# Reshaping a nanobody against an HTH LytTR-type domain-containing protein

The starting design is a nanobody modelled against the helices and loops of an HTH LytTR-type domain-containing protein from Lactiplantibacillus pentosus.

Target sequence: MKNSVDGGKSMKFDVCICSEDFASGECFCQKFNGGPELSLVKRVCHLSSLKRVARYLTQKPNYQVYFVVFAHWDTYALKVCRLIRAVDKFAVISLVTTQPVNAMAIIQSRVYPLNTYSIGDSDLNRRIVTDLKASLRLPMIGSSQKNGGWFFFENKSISLQLPLLDVNYFQTADEPHKIDVVTNFSKRTVTAKLSEIVVANPSFIRVHRSFVVNVPNIEVMDRSLQMLMMNNGDQIPVARRMMAEVGARIRSFNAGEGGVIGVQ

Starting nanobody: QVQLQESGGGLVQAGGSLRLSCAASGSTFSFSGMGWYRQAPGKQRELVAHSLGDEYPLYADSVKGRFTISRDNAKNTVYLQMNSLKPEDTAVYYCNAIRISPPRLRTDYWGQGTQVTVSS

Here is the predicted structure of the unmutated complex.
């Protein structure tokens, strides 16, 4: 019987259980040893205080998922989630409640958990595994790309390390010998050439003498205006001679051929 | 290349104060944390203080209440104010900066160290 789920074979991760109440944390830890659905887990560690979480974050390992187990959101759990998020913007945080909680308070906290579960849910393990497998397929966590969904670039002046799916485009800057790196969240000016950038990742295409775009982040191509709308809302001109190639690259990406989505 | 440069070490009498600084250069990204470790002769390197994100200063028990860590993220610089110094604080102090990247790739950067000597 073959496993039909294409869930990133050979990728295993550490699980950190963050729970102020030791008994609740240990009860939840035991669920990770209970079945074949959790074969993705390499190691489980239990962190029972904010200080222990902080020390762990100063010391810590690759491929880590956090479960925050709590009865009350407003003290330990919120502080732990904020600390993890402040240190690791890409952390996968899942919430496990032992009591009813105000879901709006969680949403408004902006800790952006993967999901919130009740420890008493009858299908908890399957739902956790489903969500983690989906998360591992996202370019930030489960990408099959060479660098795990990261764009790395280095020259004499800079080292650039960015989540590939956050990168929208690069443009020539006002200052000579500099380019702007435009992501979902920021615009930063660095010393580099567009010619160096366009060859640094196969998902990049030079669409204009002043622009290199990341194909997966093209939201709309307007052929009549010869413009792209990027996922961050910015509009990027396309040189007339590039229109056919850009269209082909978008179609290839949408068909799952040669895109950022890996070979899993 | 990221480089960390410490400054502010030296010789001070017990009860005195020093302020260490560590500036990071060569980075276009924010660090997940910056902080200080120390190593006395014949001992293993130990955590002194770490500033994790903007949310949590972490201190070793032996320096809590006497040392204060702070960051200036605009300058990529971390500071350690060391008050009420004791001879047992004598060590080489190393700056550390942490980057955590997806898929949780951890990279540590270290300075070359600065000597702090506390005379009795």
């Amino acid at each position: 019987m073959k496993n039909s789920v294409d869930g990133g074979k050979s990728m295993k991760f550490d699980v950190c259980i963050c729970s102020e109440d030791f008994a609740s944390g240990e009860c939840f830890c035991q669920k990770f040893n209970g079945g074949p659905e959790l074969s993705l887990v390499k190691r489980v560690c239990h962190l029972s205080s904010l200080k222990r979480v902080a020390r762990y974050l100063t010391q810590k390992p690759n491929y880590q998922v956090y479960f925050v187990v709590f009865a009350h959101w407003d003290t330990y759990a919120l502080k732990v989630c904020r600390l993890i998020r402040a240190v690791d913007k890409f952390a996968v945080i899942s919430l496990v409640t032992t009591q009813p909680v105000n879901a709006m308070a969680i949403i408004q906290s902006r800790v952006y958990p993967l999901n919130t579960y009740s420890i008493g849910d009858s299908d908890l393990n399957r739902r956790i595994v489903t969500d983690l497998k989906a998360s591992l397929r996202l370019p930030m966590i489960g990408s099959s790309q060479k660098n795990g969904g990261w764009f790395f670039f280095e020259n004499k002046s800079i080292s650039l390390q960015l989540p590939l799916l956050d990168v929208n485009y690069f443009q020539t800057a006002d200052e000579p010998h500099k380019i702007d790196v435009v992501t979902n969240f920021s615009k930063r000016t660095v010393t580099a050439k567009l010619s160096e950038i366009v060859v640094a990742n196969p998902s990049f295409i030079r669409v204009h003498r002043s622009f290199v775009v990341n194909v997966p982040n093209i939201e709309v191509m307007d052929r009549s205006l010869q413009m792209l709308m990027m996922n961050n809302g910015d509009q990027i001109p396309v040189a007339r001679r590039m229109m056919a190639e850009v269209g082909a690259r978008i179609r290839s990406f949408n068909a799952g051929e040669g895109g950022v989505i890996g070979v899993q | 290349q990221v480089q960390l440069q410490e400054s502010g070490g030296g010789l001070v009498q017990a009860g005195g104060s020093l302020r260490l600084s560590c500036a990071a250069s060569g980075s276009t990204f924010s660090f997940s944390g910056m902080g200080w470790y120390r190593q006395a002769p014949g001992k293993q390197r130990e955590l002194v203080a770490h500033s994790l994100g903007d949310e949590y200063p972490l201190y070793a028990d032996s320096v809590k209440g006497r040392f204060t860590i702070s960051r200036d993220n605009a300058k990529n610089t971390v500071y350690l104010q060391m008050n009420s110094l004791k001879p047992e604080d004598t060590a080489v102090y190393y700056c550390n900066a942490i980057r955590i990247s997806p898929p949780r790739l951890r990279t540590d950067y270290w300075g070359q160290g600065t000597q702090v000597t506390v005379s009795s």

Numbering runs sequentially along each chain. In CDR2, His50, Leu52, Tyr56 and Leu58 cover a helical patch including target Leu50, Ala54, Thr58, Leu83 and Val87. CDR1's Ser32 hydrogen-bonds to the target backbone, framework Asp61 forms a salt bridge with target Lys51, and CDR3 reaches target Tyr63, Phe90 and Gln161.

All structures, and all verdicts on whether binding rises, falls or holds, are computed rather than measured.

## Candidate 1

Q: What do Ser32→Met and Arg106→Asp do to the nanobody?

A: The modelled interaction gets much weaker. Ser32 hydrogen-bonds to the backbone of target Val87, and CDR3's Arg106 to that of target Leu57 and Thr58. Neither replacement is a comparable donor, a plausible cause, though the variant cannot be placed reliably.

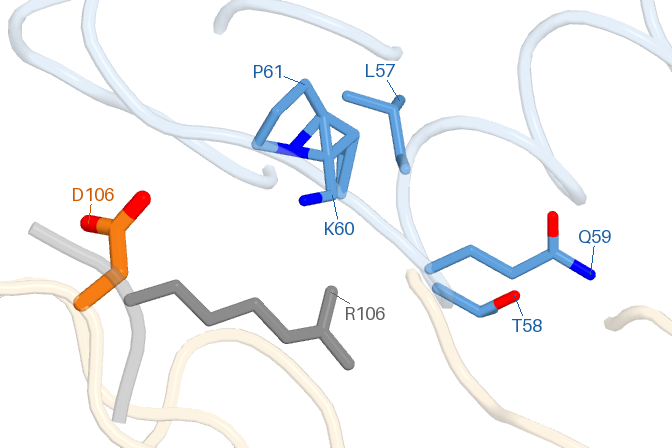
Arg106→Asp overlaid on the earlier pose near target Leu57 and Thr58, with the old side chain gray, the new orange and target residues blue. The close-ups each come from a single predicted structure, whose polar contacts are dashed; some don't hold up in repeat predictions, and the text doesn't count them.

## Candidate 2

Q: How do Gly53→Ala in CDR2 and Ser101→Pro in CDR3 fare?

A: They come out behind in the prediction. Gly53 only grazes target Ala86 and Val87, and Ser101 grazes target Gln161. With the new pose uncertain, these light contacts leave the loss unexplained.

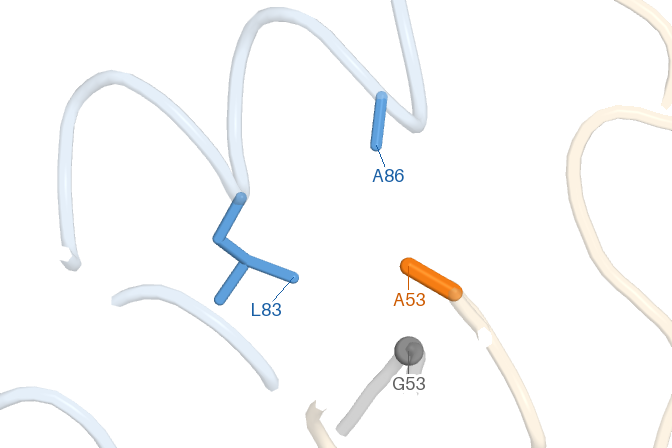
Gly53→Ala beside target Leu83 and Ala86.

## Candidate 3

Q: What if Gly53→Ala comes with Thr107→Val?

A: This pair falls far behind in the prediction, with no dependable pose. CDR3's Thr107 has no lasting target contact, so suspicion falls on the recurring alanine, whose methyl group may crowd the target or restrict the loop.

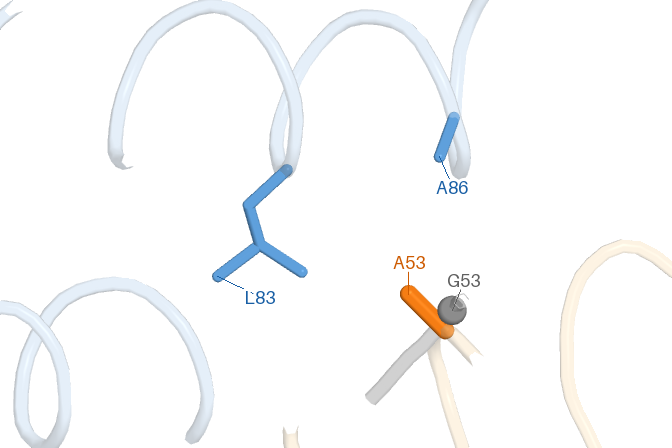
Gly53→Ala with target Leu83 and Ala86.

## Candidate 4

Q: What follows from Gly53→Lys, Leu58→Ile and Arg104→Phe?

A: The modelled interaction weakens greatly, and its geometry is unresolved. Leu58 rests on target Lys51, Ala54 and Arg55, while CDR3's Arg104 meets target Tyr63 and hydrogen-bonds to the backbone of target Gln64. Phenylalanine cannot make that bond, but bulk at 53 or altered branching at 58 could also matter.

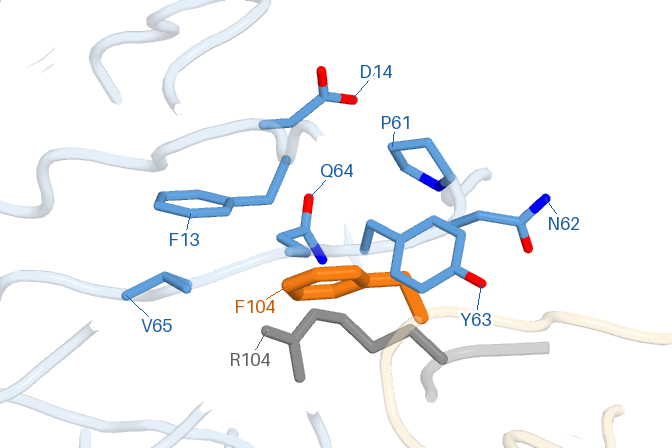
Arg104→Phe overlaid on the earlier pose near target Tyr63 and Gln64.

## Candidate 5

Q: Where do Leu52→Ser, Tyr56→Gly and Ile98→Leu lead?

A: To a much weaker modelled interaction, with no clear placement. Leu52 and Tyr56 together cover target Leu50, Ala54, Thr58, Leu83 and Val87, whereas Ile98 only brushes the surface. Shrinking both CDR2 residues probably removes substantial hydrophobic contact.

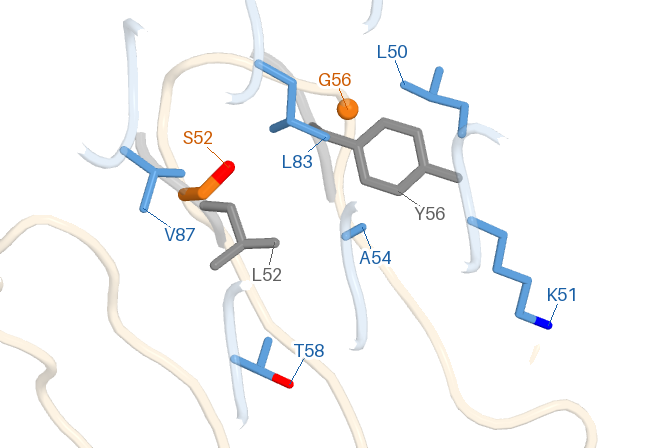
Leu52→Ser and Tyr56→Gly overlaid on the earlier pose near target Ala54, Leu83 and Val87.

## Candidate 6

Q: How do Glu55→Ile and Arg104→Gly fare?

A: The modelled interaction gets stronger, and this becomes the parent sequence. In CDR2, Ile55 keeps glutamate's contact with target Ala86 and adds target Leu83, a nonpolar patch that should suit it. Gly104 trades arginine's contacts for a backbone hydrogen bond to target Lys60. Nearby, Ile100 gains target Lys60, and Leu105 gains target Asn62 and Tyr63. Neither mutation can be credited alone.

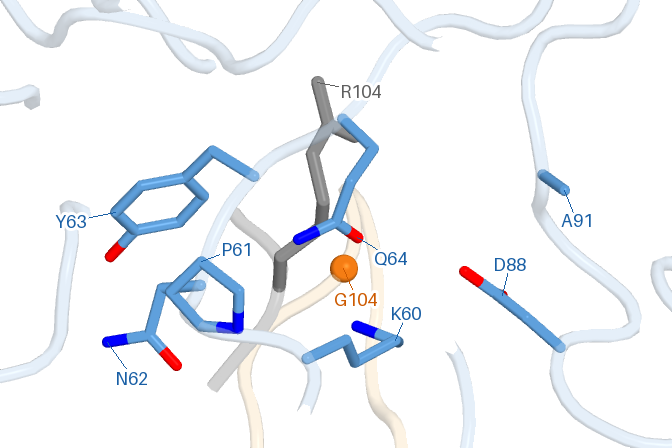
Arg104→Gly among target Lys60, Asn62, Tyr63 and Gln64.

## Candidate 7

Q: What do Ser32→Thr, Ser101→His and Pro103→Phe do?

A: They land far behind the new parent sequence in the prediction, without a trustworthy pose. Threonine retains a hydroxyl but may fit poorly against target Val87. Replacing Pro103, which lies against target Tyr63, or enlarging residue 101 could also reshape CDR3.

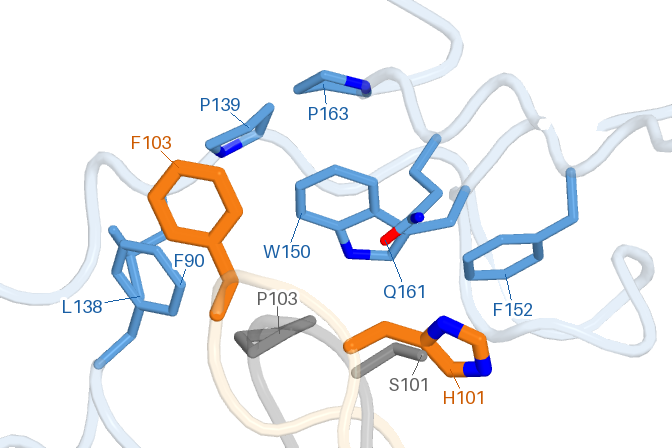
Pro103→Phe and Ser101→His with target Phe90, Trp150 and Phe152.

## Candidate 8

Q: What about Ser32→Leu with Pro103→His?

A: The modelled interaction is much weaker. Leucine lacks the hydroxyl that bonds to target Val87, and histidine removes proline's backbone constraint beside target Tyr63. Either could matter, but the new contacts cannot be established.

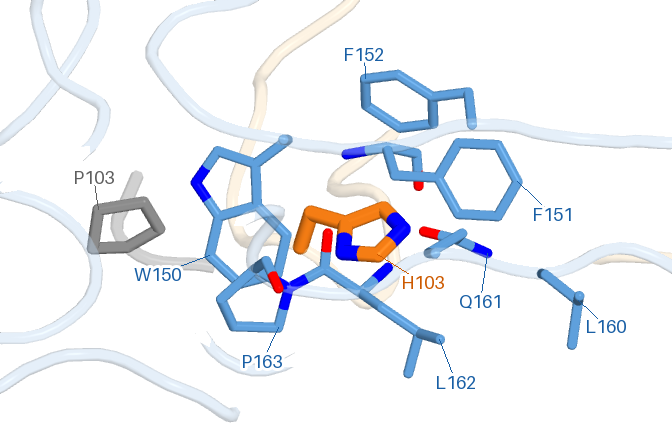
Pro103→His overlaid on the earlier pose near target Trp150, Phe152 and Gln161.

## Candidate 9

Q: What comes of Ser32→Trp, Tyr56→Trp and Arg106→Tyr?

A: The candidate comes out far behind in the prediction and finds no convincing position. In the parent sequence, Ser32 bonds to the backbone of target Val87, and Arg106 to that of target Thr58 and Lys60. Bulky rings may disrupt these bonds, and Trp56 may overfill tyrosine's site.

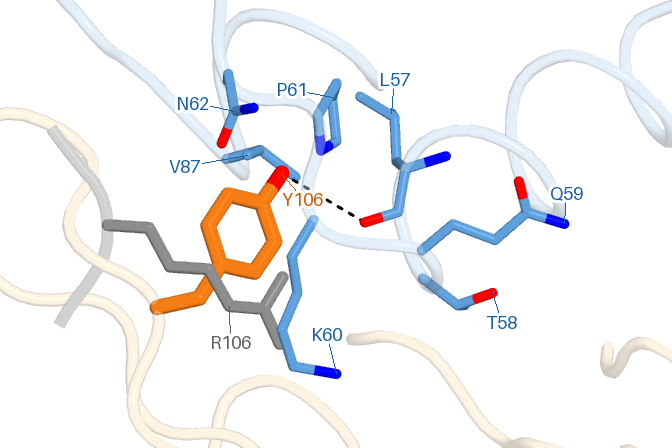
Arg106→Tyr beside target Thr58, Gln59 and Lys60.

## Candidate 10

Q: What follows from Ser101→Pro, Pro102→Gly and Thr107→Val?

A: The candidate comes out ahead in the prediction and becomes the parent sequence. Pro101 settles against target Phe152, which serine only skims. Gly102 loses proline's packing against target Phe90 and Trp150, but Pro103 switches from target Tyr63 to Phe90. Gly104's hydrogen bond and Leu105's packing against target Asn62 lapse, and Val107 makes no steady contact.

The rearranged loop may suit this aromatic surface better. Two of these mutations lost earlier alongside Gly53→Ala, so a combination's result need not apply to each member.

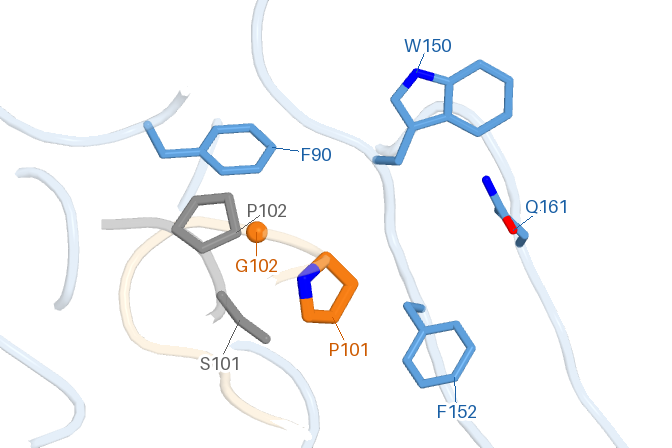
Pro102→Gly and Ser101→Pro with target Phe90, Trp150 and Phe152.

## Candidate 11

Q: How do Ile100→Leu, Leu105→Tyr and Asp108→Gly compare?

A: The modelled interaction gets weaker. The pose moves, and Leu100 keeps target Val87 and Asp88 but loses target Lys60, while Gly108 drops a faint contact with target Met1. Tyr105 reaches target Leu162, and the backbone of binder Tyr59 bonds to target Lys51, apparently without compensating.

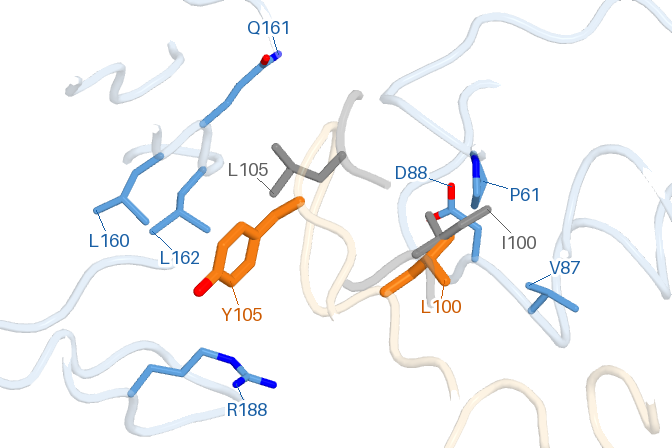
Leu105→Tyr and Ile100→Leu with target Val87, Asp88 and Leu162.

## Candidate 12

Q: What happens with Leu52→Lys, Pro103→Leu and Gly104→Glu?

A: The prediction puts them far behind, with the pose in doubt. Lysine brings a charge where Leu52 nestles among target Ala54, Thr58 and Val87, probably a costly place to bury one. The CDR3 mutations may also disturb Pro103's site on target Phe90.

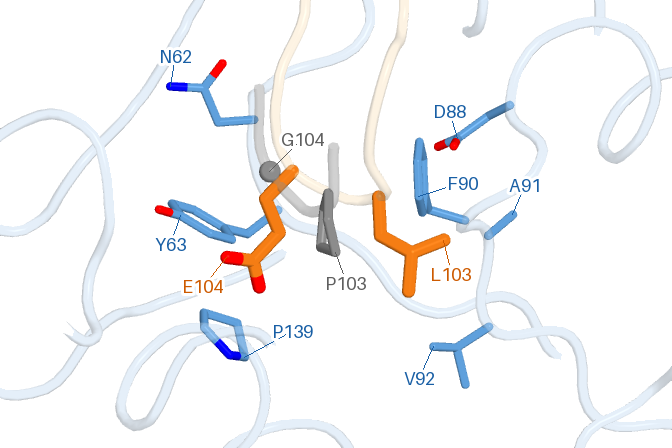
Gly104→Glu and Pro103→Leu overlaid on the earlier pose near target Asn62, Tyr63 and Phe90.

## Candidate 13

Q: And Leu52→Tyr, Pro101→Glu and Leu105→Val?

A: The modelled interaction weakens sharply, leaving no reliable arrangement. Tyrosine may be too large for Leu52's site, and glutamate seems a poor substitute for proline against target Phe152. Leu105 has only a glancing contact with target Asn62 to lose.

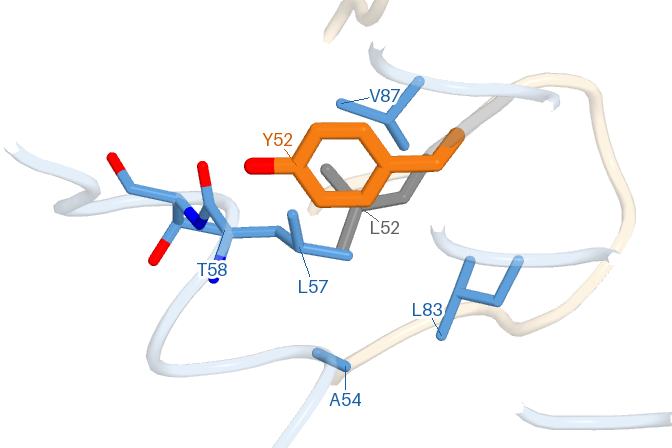
Leu52→Tyr overlaid on the earlier pose near target Ala54, Thr58 and Val87.

## Candidate 14

Q: What do Gly53→Thr, Arg99→His and Val107→Tyr bring?

A: A much weaker modelled interaction. The nanobody shifts, with Thr53 against target Ala86 and Tyr56 gaining target Lys51. His99 loses arginine's hydrogen bond to target Gln161, perhaps for lack of reach, and Tyr107 finds no steady partner. Both the lost bond and the displacement may contribute.

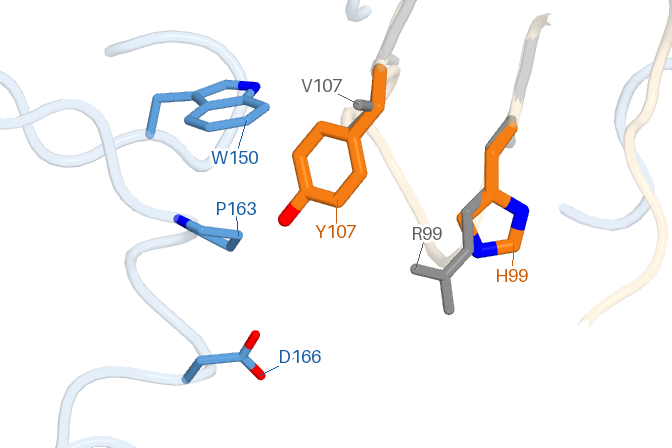
Val107→Tyr and Arg99→His near target Trp150, Pro163 and Asp166, with the old binder overlaid on the new pose.

## Candidate 15

Q: How does Leu58→Ile fare with Gly104→Ser?

A: The pair comes out behind in the prediction. In an altered pose, Ile58 keeps target Ala54 and Arg55 but loses target Lys51. Ser104 lies against target Asn62 and Tyr63 and bonds to the former's backbone, so an added hydrogen bond does not ensure a gain.

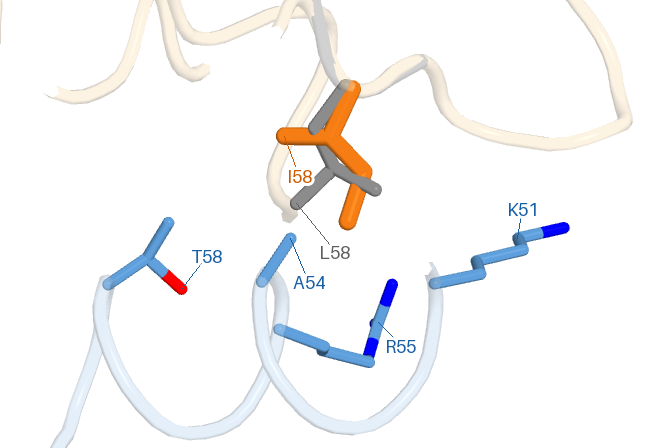
Leu58→Ile near target Lys51, Ala54 and Arg55, with the old binder overlaid on the new pose.

## Candidate 16

Q: What results from Gly53→Asn, Tyr56→Leu and Gly104→Ala?

A: The modelled interaction gets far weaker. Asn53 meets target Ala86 and Ala104 meets target Tyr63, but Leu56 holds only target Leu50, losing target Ala54 and Leu83. The pose also shifts, bringing binder Lys64 near target Lys51. Reduced packing and charge repulsion are plausible causes.

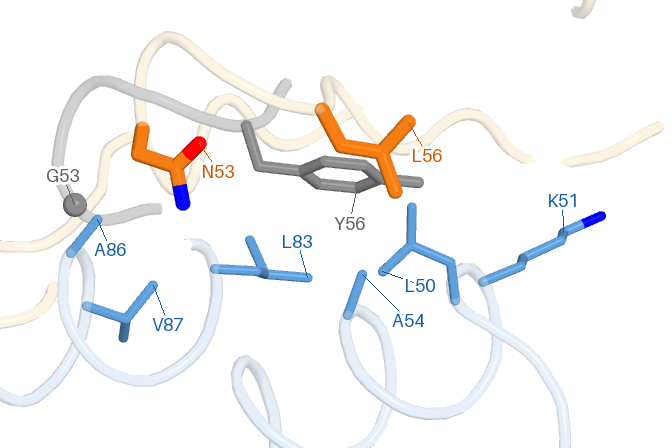
Tyr56→Leu and Gly53→Asn with target Leu50, Ala54, Leu83 and Ala86.

## Candidate 17

Q: What if Pro101→Ser, Gly102→Pro and Gly104→Arg restore the original loop tip?

A: The candidate falls behind in the prediction. As the pose moves, Pro102 regains target Phe90, and Arg104 regains target Tyr63 and its bond to target Gln64. However, residue 101 leaves target Phe152 and Pro103 leaves target Phe90. This supports the revised tip as a unit.

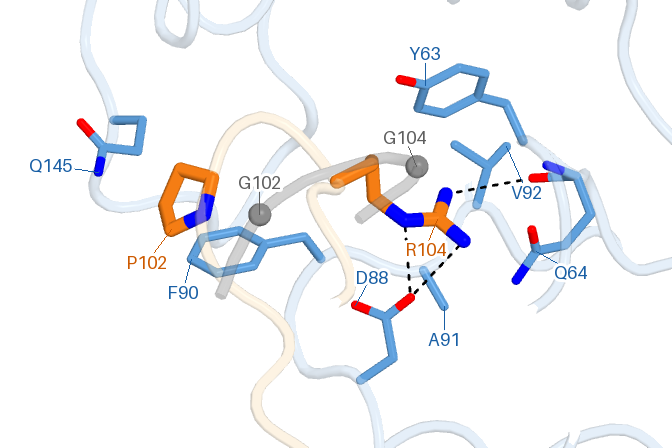
Gly104→Arg and Gly102→Pro with target Tyr63, Gln64 and Phe90.

## What the predictions favor

Candidate 10 is the best design, carrying Glu55→Ile, Ser101→Pro, Pro102→Gly, Arg104→Gly and Thr107→Val. It comes out far ahead of the start in the prediction, with moderate confidence in its interface.

Final nanobody: QVQLQESGGGLVQAGGSLRLSCAASGSTFSFSGMGWYRQAPGKQRELVAHSLGDIYPLYADSVKGRFTISRDNAKNTVYLQMNSLKPEDTAVYYCNAIRIPGPGLRVDYWGQGTQVTVSS

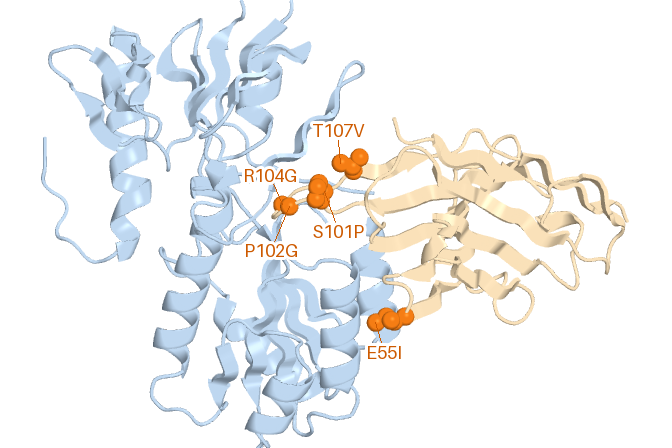
The final complex, with the target pale blue, the binder pale orange and side chains that differ from the start as orange spheres.

Against the target's helices, the predictions favor a largely hydrophobic CDR2: Leu52, Ile55, Tyr56 and Leu58, beside His50 and a tiny Gly53. Polar binder residues flank it, with Ser32 and Arg106 bonding to the target backbone, Arg99 to target Gln161, and acidic Asp61 pairing with target Lys51. In CDR3, they favor nonpolar Ile100, prolines at 101 and 103 against target Phe152 and Phe90, and glycines at 102 and 104.

Because mutations always come in groups, rules for single positions remain inferences. Within that limit, the predictions disfavor adding a side chain at binder position 53, replacing Ser32, Arg99 or Arg106, and changing the size, shape or polarity of Leu52, Tyr56 or Leu58.